# Recognition of a HicB family antitoxin by a nanobody

The target was a type II toxin-antitoxin system HicB family antitoxin from Hyphomicrobiales, possibly a single domain of it.

Target sequence: MSRIEWRQDHVAGVPLNRHVGFVGCIEVGSVAYDGSNRFWIWSTPLQEDAWGYGPTEQAARAALEFWLASWLENFRPFFQADGTPPA

Starting nanobody, numbered sequentially along the chain: QVQLVESGGGLVQAGGSLRLSCAASGSISSGNAMGWYRQAPGKERELVAAINSSGYPSYADSVKGRFTISRDNAKNTVYLQMNSLKPEDTAVYYCNFFNRVLLGGETVYYVYWGKGTPVTVSS

This is the structural model for those sequences.
């Protein structure tokens, strides 16, 4: 189902309340806890104004996955009917 | 600055419905998110539902399936449809508005809060 591989972020060996999502070697987004407001923020380097928040890590991950799927649909005409790239 | 005005609260019987509205005015950016928090007496404020600028919603588990968040970008208004209300939903409901702004290469979140609208659900 999910093709996003999640890795917990660290600073100087200390784990953060932030998880970065990858597809292969490409960073597709991240989720991070905002302790001041007690919610999870999702965002993506693929589009600066694409972000949101939710009450749980799972909700933020799901939002990023939904956004990514929608964003990828913009590229469907680039691919052949069987999903392979152009020849 | 952004000003927020909530409406739609009140007293309702268990099993009933209410629809909350929150209108944002002032300097509205396209990269925003809106949400609803609630605070019951003696409890911490909790995020109930949030919706980003493209309309993707998120919900707390305690309200999933009963509450629906939506927004009207033309009116800069967020709505919370609350169905199948329970006494446990009794709280002051606050709307909030978040801007994510890039200043000098750094991301800054501007947070704005409404004054709150009380909701009481009686048995």
């Amino acid at each position: 189902m999910s093709r996003i591989e999640w890795r917990q972020d660290h600073v100087a060996g200390v784990p953060l309340n932030r998880h970065v999502g990858f597809v292969g070697c490409i960073e597709v987004g991240s989720v991070a806890y905002d302790g001041s407001n007690r919610f999870w923020i999702w965002s993506t380097p693929l589009q600066e104004d694409a972000w949101g928040y939710g009450p749980t890590e799972q909700a933020a991950r799901a939002a990023l996955e939904f956004w990514l799927a929608s964003w990828l649909e913009n590229f469907r005409p680039f691919f052949q009917a069987d999903g392979t790239p152009p020849a | 600055q952004v000003q927020l005005v909530e409406s739609g609260g009140g007293l309702v019987q268990a099993g009933g419905s209410l629809r909350l509205s929150c209108a944002a005015s002032g300097s509205i950016s396209s990269g925003n998110a809106m949400g609803w928090y609630r605070q019951a007496p003696g409890k911490e404020r909790e995020l109930v539902a949030a919706i980003n600028s493209s309309g993707y919603p998120s919900y707390a588990d305690s309200v999933k399936g009963r509450f629906t968040i939506s927004r009207d970008n033309a009116k800069n208004t967020v709505y919370l449809q609350m169905n199948s209300l329970k006494p446990e939903d009794t709280a002051v409901y606050y709307c909030n508005f978040f801007n994510r702004v890039l200043l000098g290469g750094e991301t800054v979140y501007y947070v704005y809060w409404g004054k709150g609208t009380p909701v009481t659900v009686s048995s």

All structures and binding effects described here, however plausible, were computed rather than measured.

## 1. Ser58Thr and Phe98Leu

Checked in silico, Ser58Thr with Phe98Leu looked like an upgrade in binding. The starting nanobody had no reliably modelled binding mode, but this candidate did. Thr58, in CDR2, hydrogen-bonded to the backbone of target Tyr53 and rested against that residue, Gly54 and the helix residue Ala59. Leu98, in CDR3, lay against the target's Phe39, Trp51 and Tyr53, aromatic strand residues that suit an aliphatic partner. Neither substitution could be credited alone, and the candidate became the parent sequence.

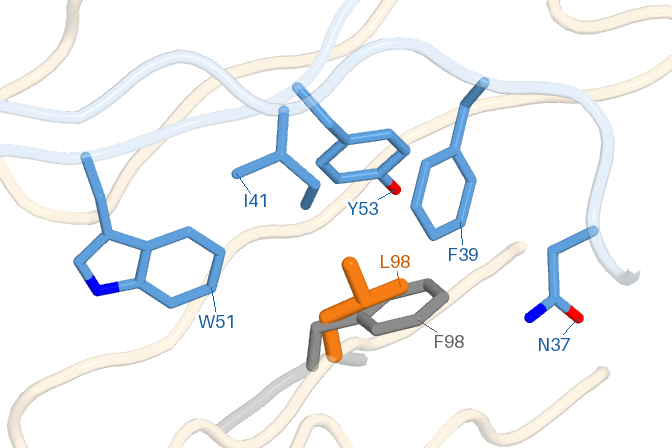
Phe98Leu near target Phe39, Trp51 and Tyr53, with the old side chain gray, the new one orange and target residues blue. Here and below, any dashes link polar atoms that lie close in one sampled model; some don't hold up in repeat predictions, and the text doesn't count them.

## 2. Thr58Ser and Tyr109Arg

What Thr58Ser and Tyr109Arg did was sharply reduce predicted binding. Serine kept the hydroxyl of Thr58 but lacked its methyl group. In CDR3, Tyr109 had covered target Ile41 and Trp51, a largely nonpolar patch on which arginine would place a charge. The candidate could not be positioned with confidence, and either change might have been responsible. The parent sequence was kept.

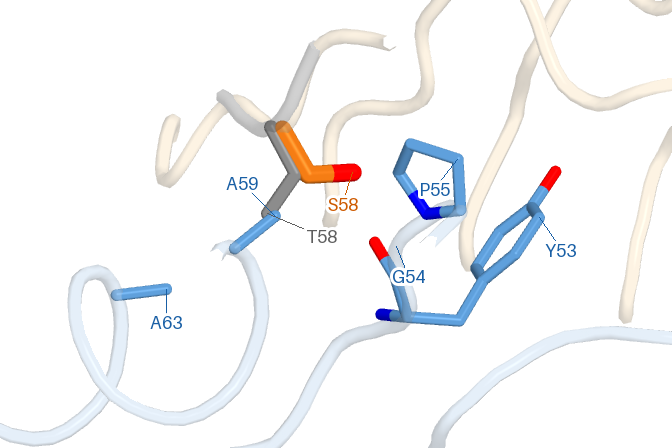
Thr58Ser laid onto the parent's pose, near target Tyr53, Gly54 and Ala59.

## 3. Leu98His and Arg100Asn

With Leu98His and Arg100Asn, both in CDR3, predicted affinity fell steeply. Histidine brought a polar ring to the place where Leu98 had met the target's Phe39, Trp51 and Tyr53. Arg100 had lain along target Trp51 and hydrogen-bonded to the backbone of target Glu48, a span probably too long for asparagine. No dependable complex emerged, and both substitutions were dropped.

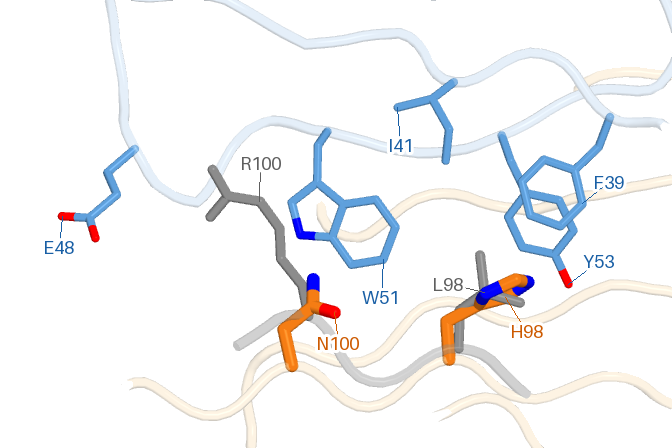
Leu98His and Arg100Asn laid onto the parent's pose, near target Phe39, Glu48, Trp51 and Tyr53.

## 4. Thr58Met and Asn96Gly

For Thr58Met with Asn96Gly, modelled binding went down markedly. Both original residues had hydrogen-bonded to target Tyr53, Thr58 to its backbone and Asn96, in CDR3, to its side chain. Methionine has no hydroxyl and glycine no side chain, so the pair plausibly loosened the hold on this tyrosine from two directions. The binding mode became uncertain, and the parent sequence stood.

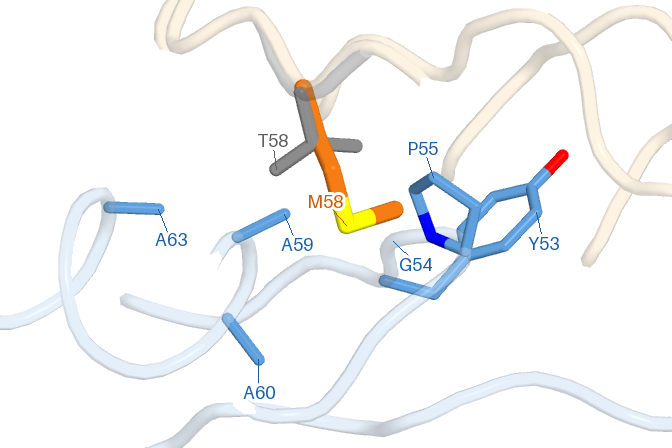
Thr58Met laid onto the parent's pose, near target Tyr53, Gly54 and Ala59.

## 5. Tyr59Arg and Val111Glu

In silico, Tyr59Arg with Val111Glu looked like a severe downgrade. The nanobody's Tyr59, in CDR2, had only grazed target Pro55 and Ala59, while Val111, in CDR3, had leaned against target Asn37. Both positions became charged, and glutamate may have been costly to shield from water where valine had fitted. These modest contacts did not fully explain the loss of a reliable pose. Neither change was retained.

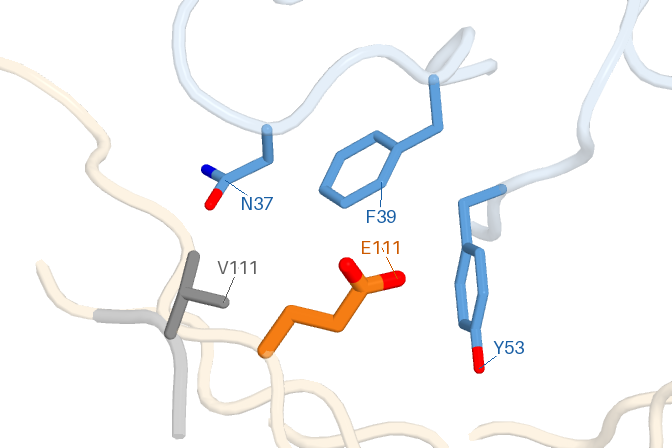
Val111Glu near target Asn37, Phe39 and Tyr53.

## 6. Gly31Asn

The effect of Gly31Asn, in CDR1, was to reduce predicted binding. Glycine had scarcely reached target Trp51, whereas asparagine lay against it and formed a hydrogen bond. The nanobody's Asn52 and Ser54 also gained hydrogen bonds to target Asp49.

Elsewhere, however, framework Tyr37 lost its hydrogen bond to the backbone of target Asn37, and the nanobody's Tyr56 and Thr58 parted from the target's helix residues Phe66 and Ala59, respectively. The nanobody appeared to have shifted toward the loop at the expense of the helix. The parent sequence was kept.

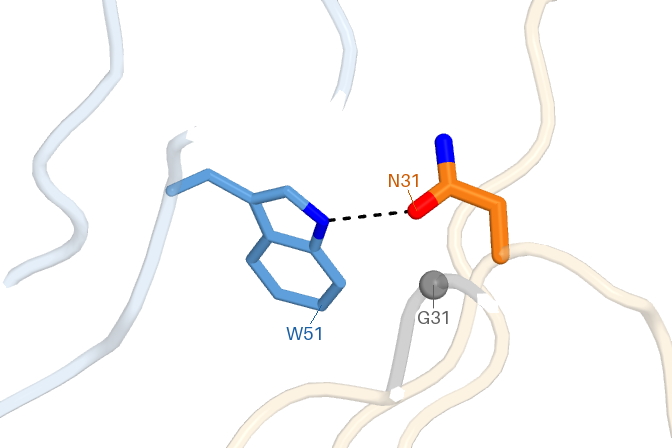
Gly31Asn beside target Trp51.

## 7. Asn52Arg and Tyr56Arg

When Asn52Arg and Tyr56Arg were made in CDR2, expected affinity decreased greatly. Asn52 had hydrogen-bonded to the backbone of target Trp51, a short-range role that favors a compact polar group. Tyr56 had met the target's Phe66 and Trp67 with its ring. Long, charged arginines probably suited one or both sites poorly. No convincing complex was modelled, and the pair was discarded.

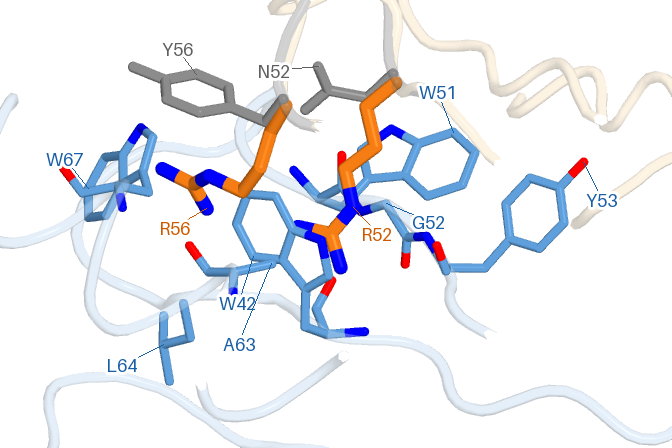
Asn52Arg and Tyr56Arg laid onto the parent's pose, near target Trp51, Tyr53, Ala63 and Trp67.

## 8. Gly31Lys and Gly35Ser

For Gly31Lys with Gly35Ser, both in CDR1, predicted binding dropped a long way. Gly31 had been at the margin of target Trp51, but Gly35 had approached target Tyr53 closely enough to hydrogen-bond through its own backbone. Even a serine side chain might have obstructed that approach, although an effect of the lysine could not be excluded. The pose was no longer well defined, and the parent sequence remained.

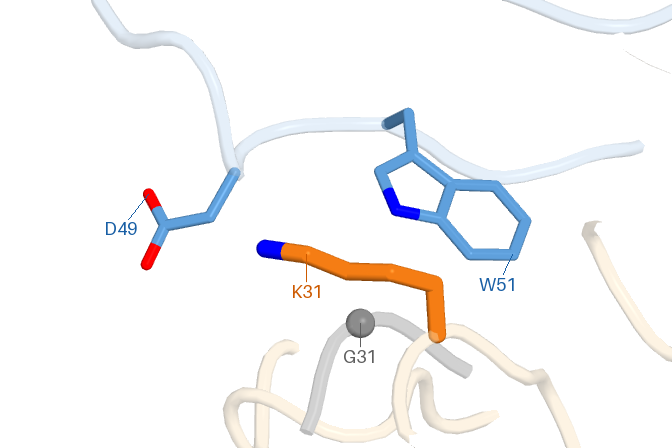
Gly31Lys near target Asp49 and Trp51.

## 9. Thr58Val

Checked computationally, Thr58Val looked like a downgrade. Valine has nearly the shape of threonine, with a methyl group in place of the hydroxyl. It could in principle have filled the same space by target Gly54 and Ala59, but could not supply the hydrogen bond to the backbone of target Tyr53. This lone change left no reliable binding mode, suggesting that shape was insufficient without the hydroxyl. Thr58 was retained.

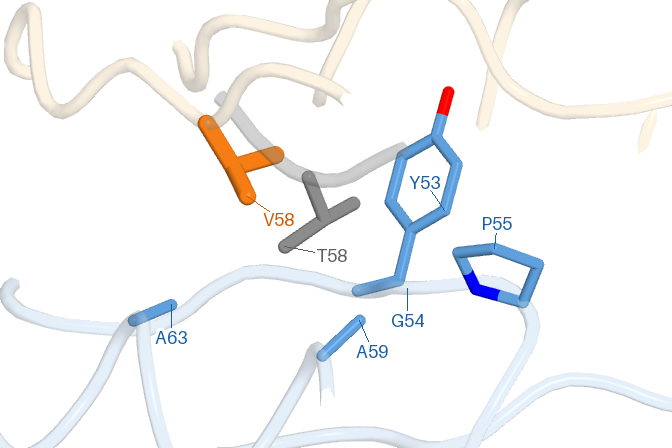
Thr58Val near target Tyr53, Gly54 and Ala59.

## 10. Ala50Tyr and Tyr59Phe

What Ala50Tyr and Tyr59Phe did, in CDR2, was greatly weaken modelled binding. Ala50 had sat directly against target Tyr53, probably leaving little room for a ring. Tyr59Phe merely removed a hydroxyl from a residue at the fringe of the interface. Crowding at position 50 was therefore the likelier reason that the candidate could not be placed reliably, though the two changes were not separated. Both were set aside.

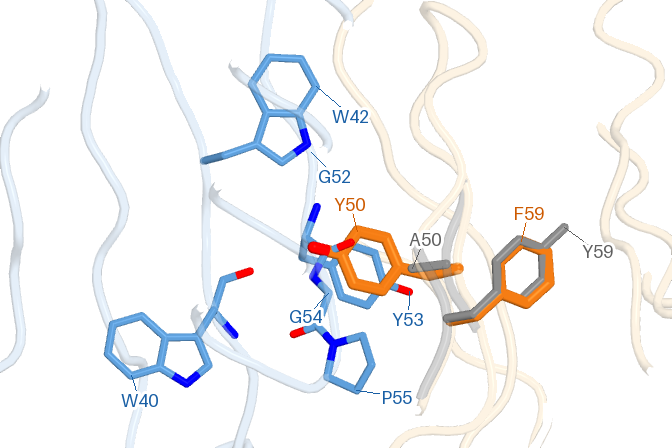
Ala50Tyr and Tyr59Phe laid onto the parent's pose, near target Gly52, Tyr53, Gly54 and Pro55.

## 11. Asn99Glu and Arg100Lys

With Asn99Glu and Arg100Lys in CDR3, predicted affinity increased. Lysine preserved what arginine had done, lying along target Trp51 and hydrogen-bonding to the backbone of target Glu48. Both residues offer a long aliphatic stem and a hydrogen-bond donor at the tip. Glu99 just brushed target Trp51, where Asn99 had made no consistent contact. So small a difference in contacts did not explain the gain. Both substitutions entered the parent sequence.

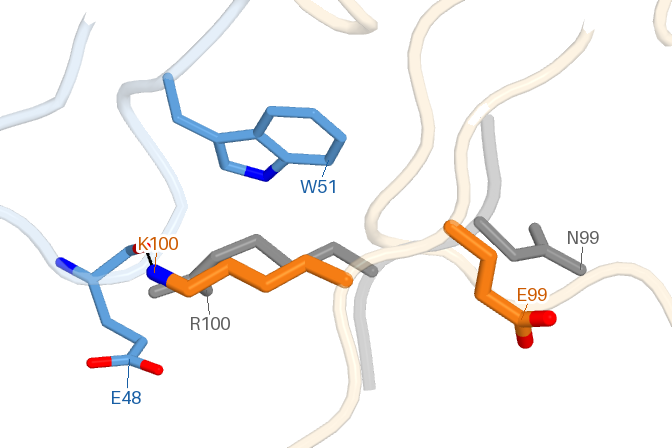
Asn99Glu and Arg100Lys near target Glu48 and Trp51.

## 12. Lys100Val and Tyr109Trp

For Lys100Val with Tyr109Trp, computed binding went down sharply. Valine had neither the reach nor the donor group to bond with the backbone of target Glu48. Tryptophan kept position 109 aromatic, but its larger ring may have fitted poorly over target Ile41 and Trp51. Both CDR3 residues had flanked that target tryptophan, and changing them together left the complex unresolved. The parent sequence was unchanged.

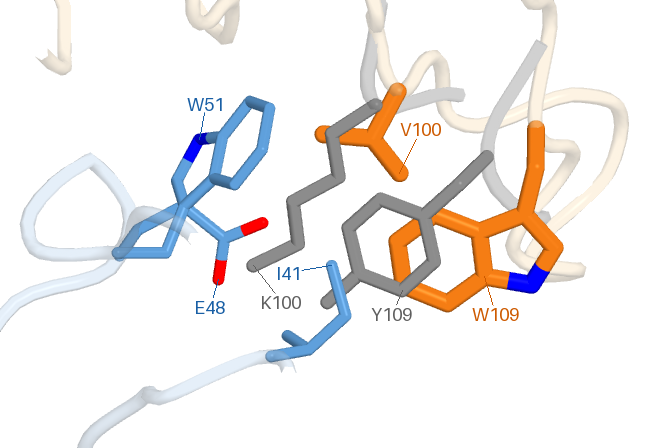
Lys100Val and Tyr109Trp laid onto the parent's pose, near target Ile41, Glu48 and Trp51.

## 13. Ala33Asp

In silico, Ala33Asp looked like a major downgrade. The methyl group of Ala33, in CDR1, had nestled against target Trp51 and Tyr53. Aspartate would force a larger, charged group against these rings, probably stripping it of water without offering a countercharge. This substitution alone was enough to abolish a reliable pose, and alanine was kept.

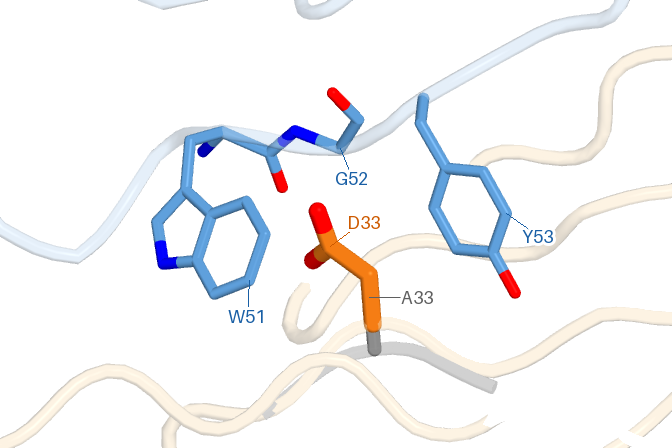
Ala33Asp laid onto the parent's pose, near target Trp51, Gly52 and Tyr53.

## 14. Gly31Asn

The effect of Gly31Asn, now made in a parent sequence carrying Glu99 and Lys100, was to boost predicted binding. Where glycine had only skimmed target Trp51, asparagine hydrogen-bonded to both Trp51 and Glu48 and rested against Asp49 in the same target loop as Glu48. The distant losses seen in candidate 6 did not recur.

The two candidates differed only at positions 99 and 100, which adjoined the same part of the target. Those residues may have allowed the amide to engage the loop without displacing the nanobody. Asn31 was carried forward.

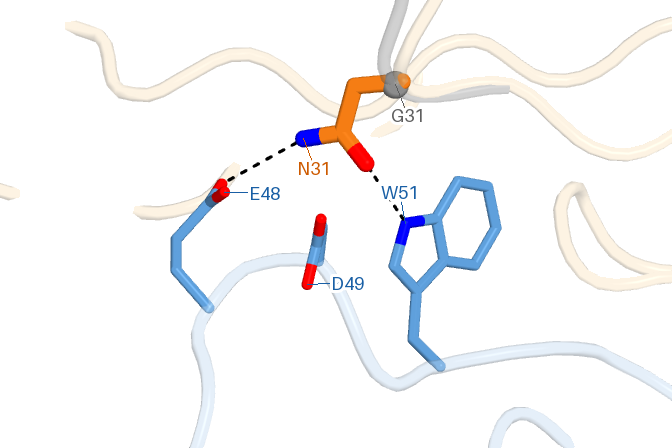
Gly31Asn near target Glu48, Asp49 and Trp51.

## 15. Asn31Gln and Tyr56Lys

With Asn31Gln and Tyr56Lys, expected affinity decreased steeply. Glutamine kept the amide but added a methylene, which could have misaligned the hydrogen bonds to target Glu48 and Trp51. Lysine removed the ring that had covered the target's Ala63 and Phe66. As in candidate 7, a basic residue at position 56 accompanied the loss of a credible pose, but again it was not tested alone. The parent sequence was kept.

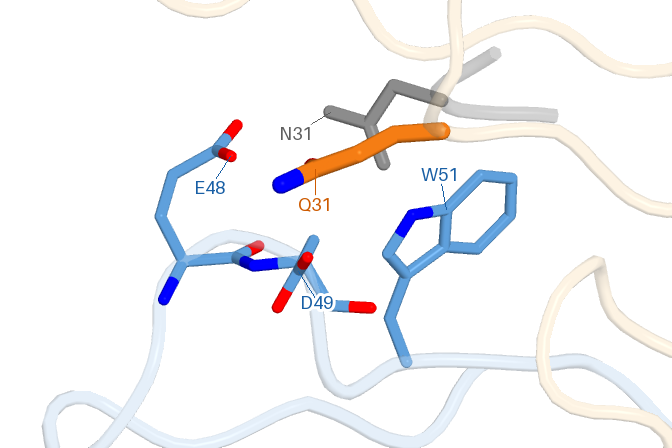
Asn31Gln laid onto the parent's pose, near target Glu48, Asp49 and Trp51.

## 16. Thr58Phe

For Thr58Phe, predicted binding fell heavily. Phenylalanine could not form the hydrogen bond to the backbone of target Tyr53, and its ring was probably too large for the space by target Gly54 and Ala59. No trustworthy complex was obtained. Taken with the serine, methionine and valine candidates, this suggested that the site favored both a hydroxyl and a small branched shape. Thr58 stayed.

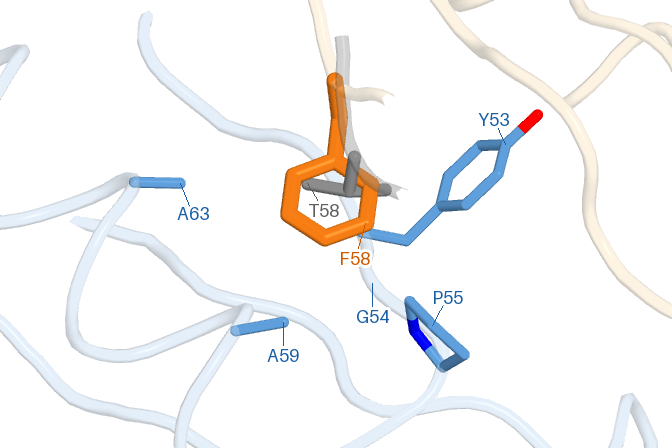
Thr58Phe laid onto the parent's pose, near target Tyr53, Gly54 and Ala59.

## What the predictions favored

The best design was candidate 14, which carried Gly31Asn, Ser58Thr, Phe98Leu, Asn99Glu and Arg100Lys. It had a confidently modelled interface and was predicted to bind far better than the starting nanobody.

Final sequence: QVQLVESGGGLVQAGGSLRLSCAASGSISSNNAMGWYRQAPGKERELVAAINSSGYPTYADSVKGRFTISRDNAKNTVYLQMNSLKPEDTAVYYCNFLEKVLLGGETVYYVYWGKGTPVTVSS

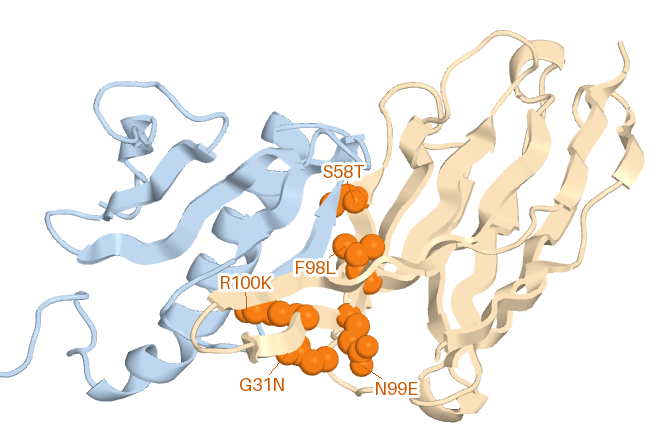
The final complex, with the target pale blue, the nanobody pale orange and side chains that differ from the start as orange spheres.

The modelled interface centered on the target's Trp51 and Tyr53. Against these rings, the predictions favored small nanobody residues at the closest approaches (Ala33, Gly35 and Ala50) and larger hydrophobic ones alongside (Leu98 and Tyr109). Polar groups served where they had a specific partner: Thr58 and Asn52 at the target's strand backbone, and Asn96 at the side chain of its Tyr53.

At the target's acidic loop, the predictions favored a long donor such as Lys100, together with Asn31, which helped only once Glu99 and Lys100 were present. At its helix, they favored the aromatic Tyr56. Framework residues completed the interface: Tyr37 bonded to the backbone of target Asn37, which Val111 of CDR3 also touched, Glu44 formed a salt bridge with target Arg38, and Leu47 and Ala60 met target Pro55.

The clearest things to avoid, shown by single substitutions, were aspartate at position 33 and nonpolar replacements for Thr58. Paired substitutions argued less directly against bulk at positions 35 and 50, short side chains at 100, and charge at 56, 109 and 111.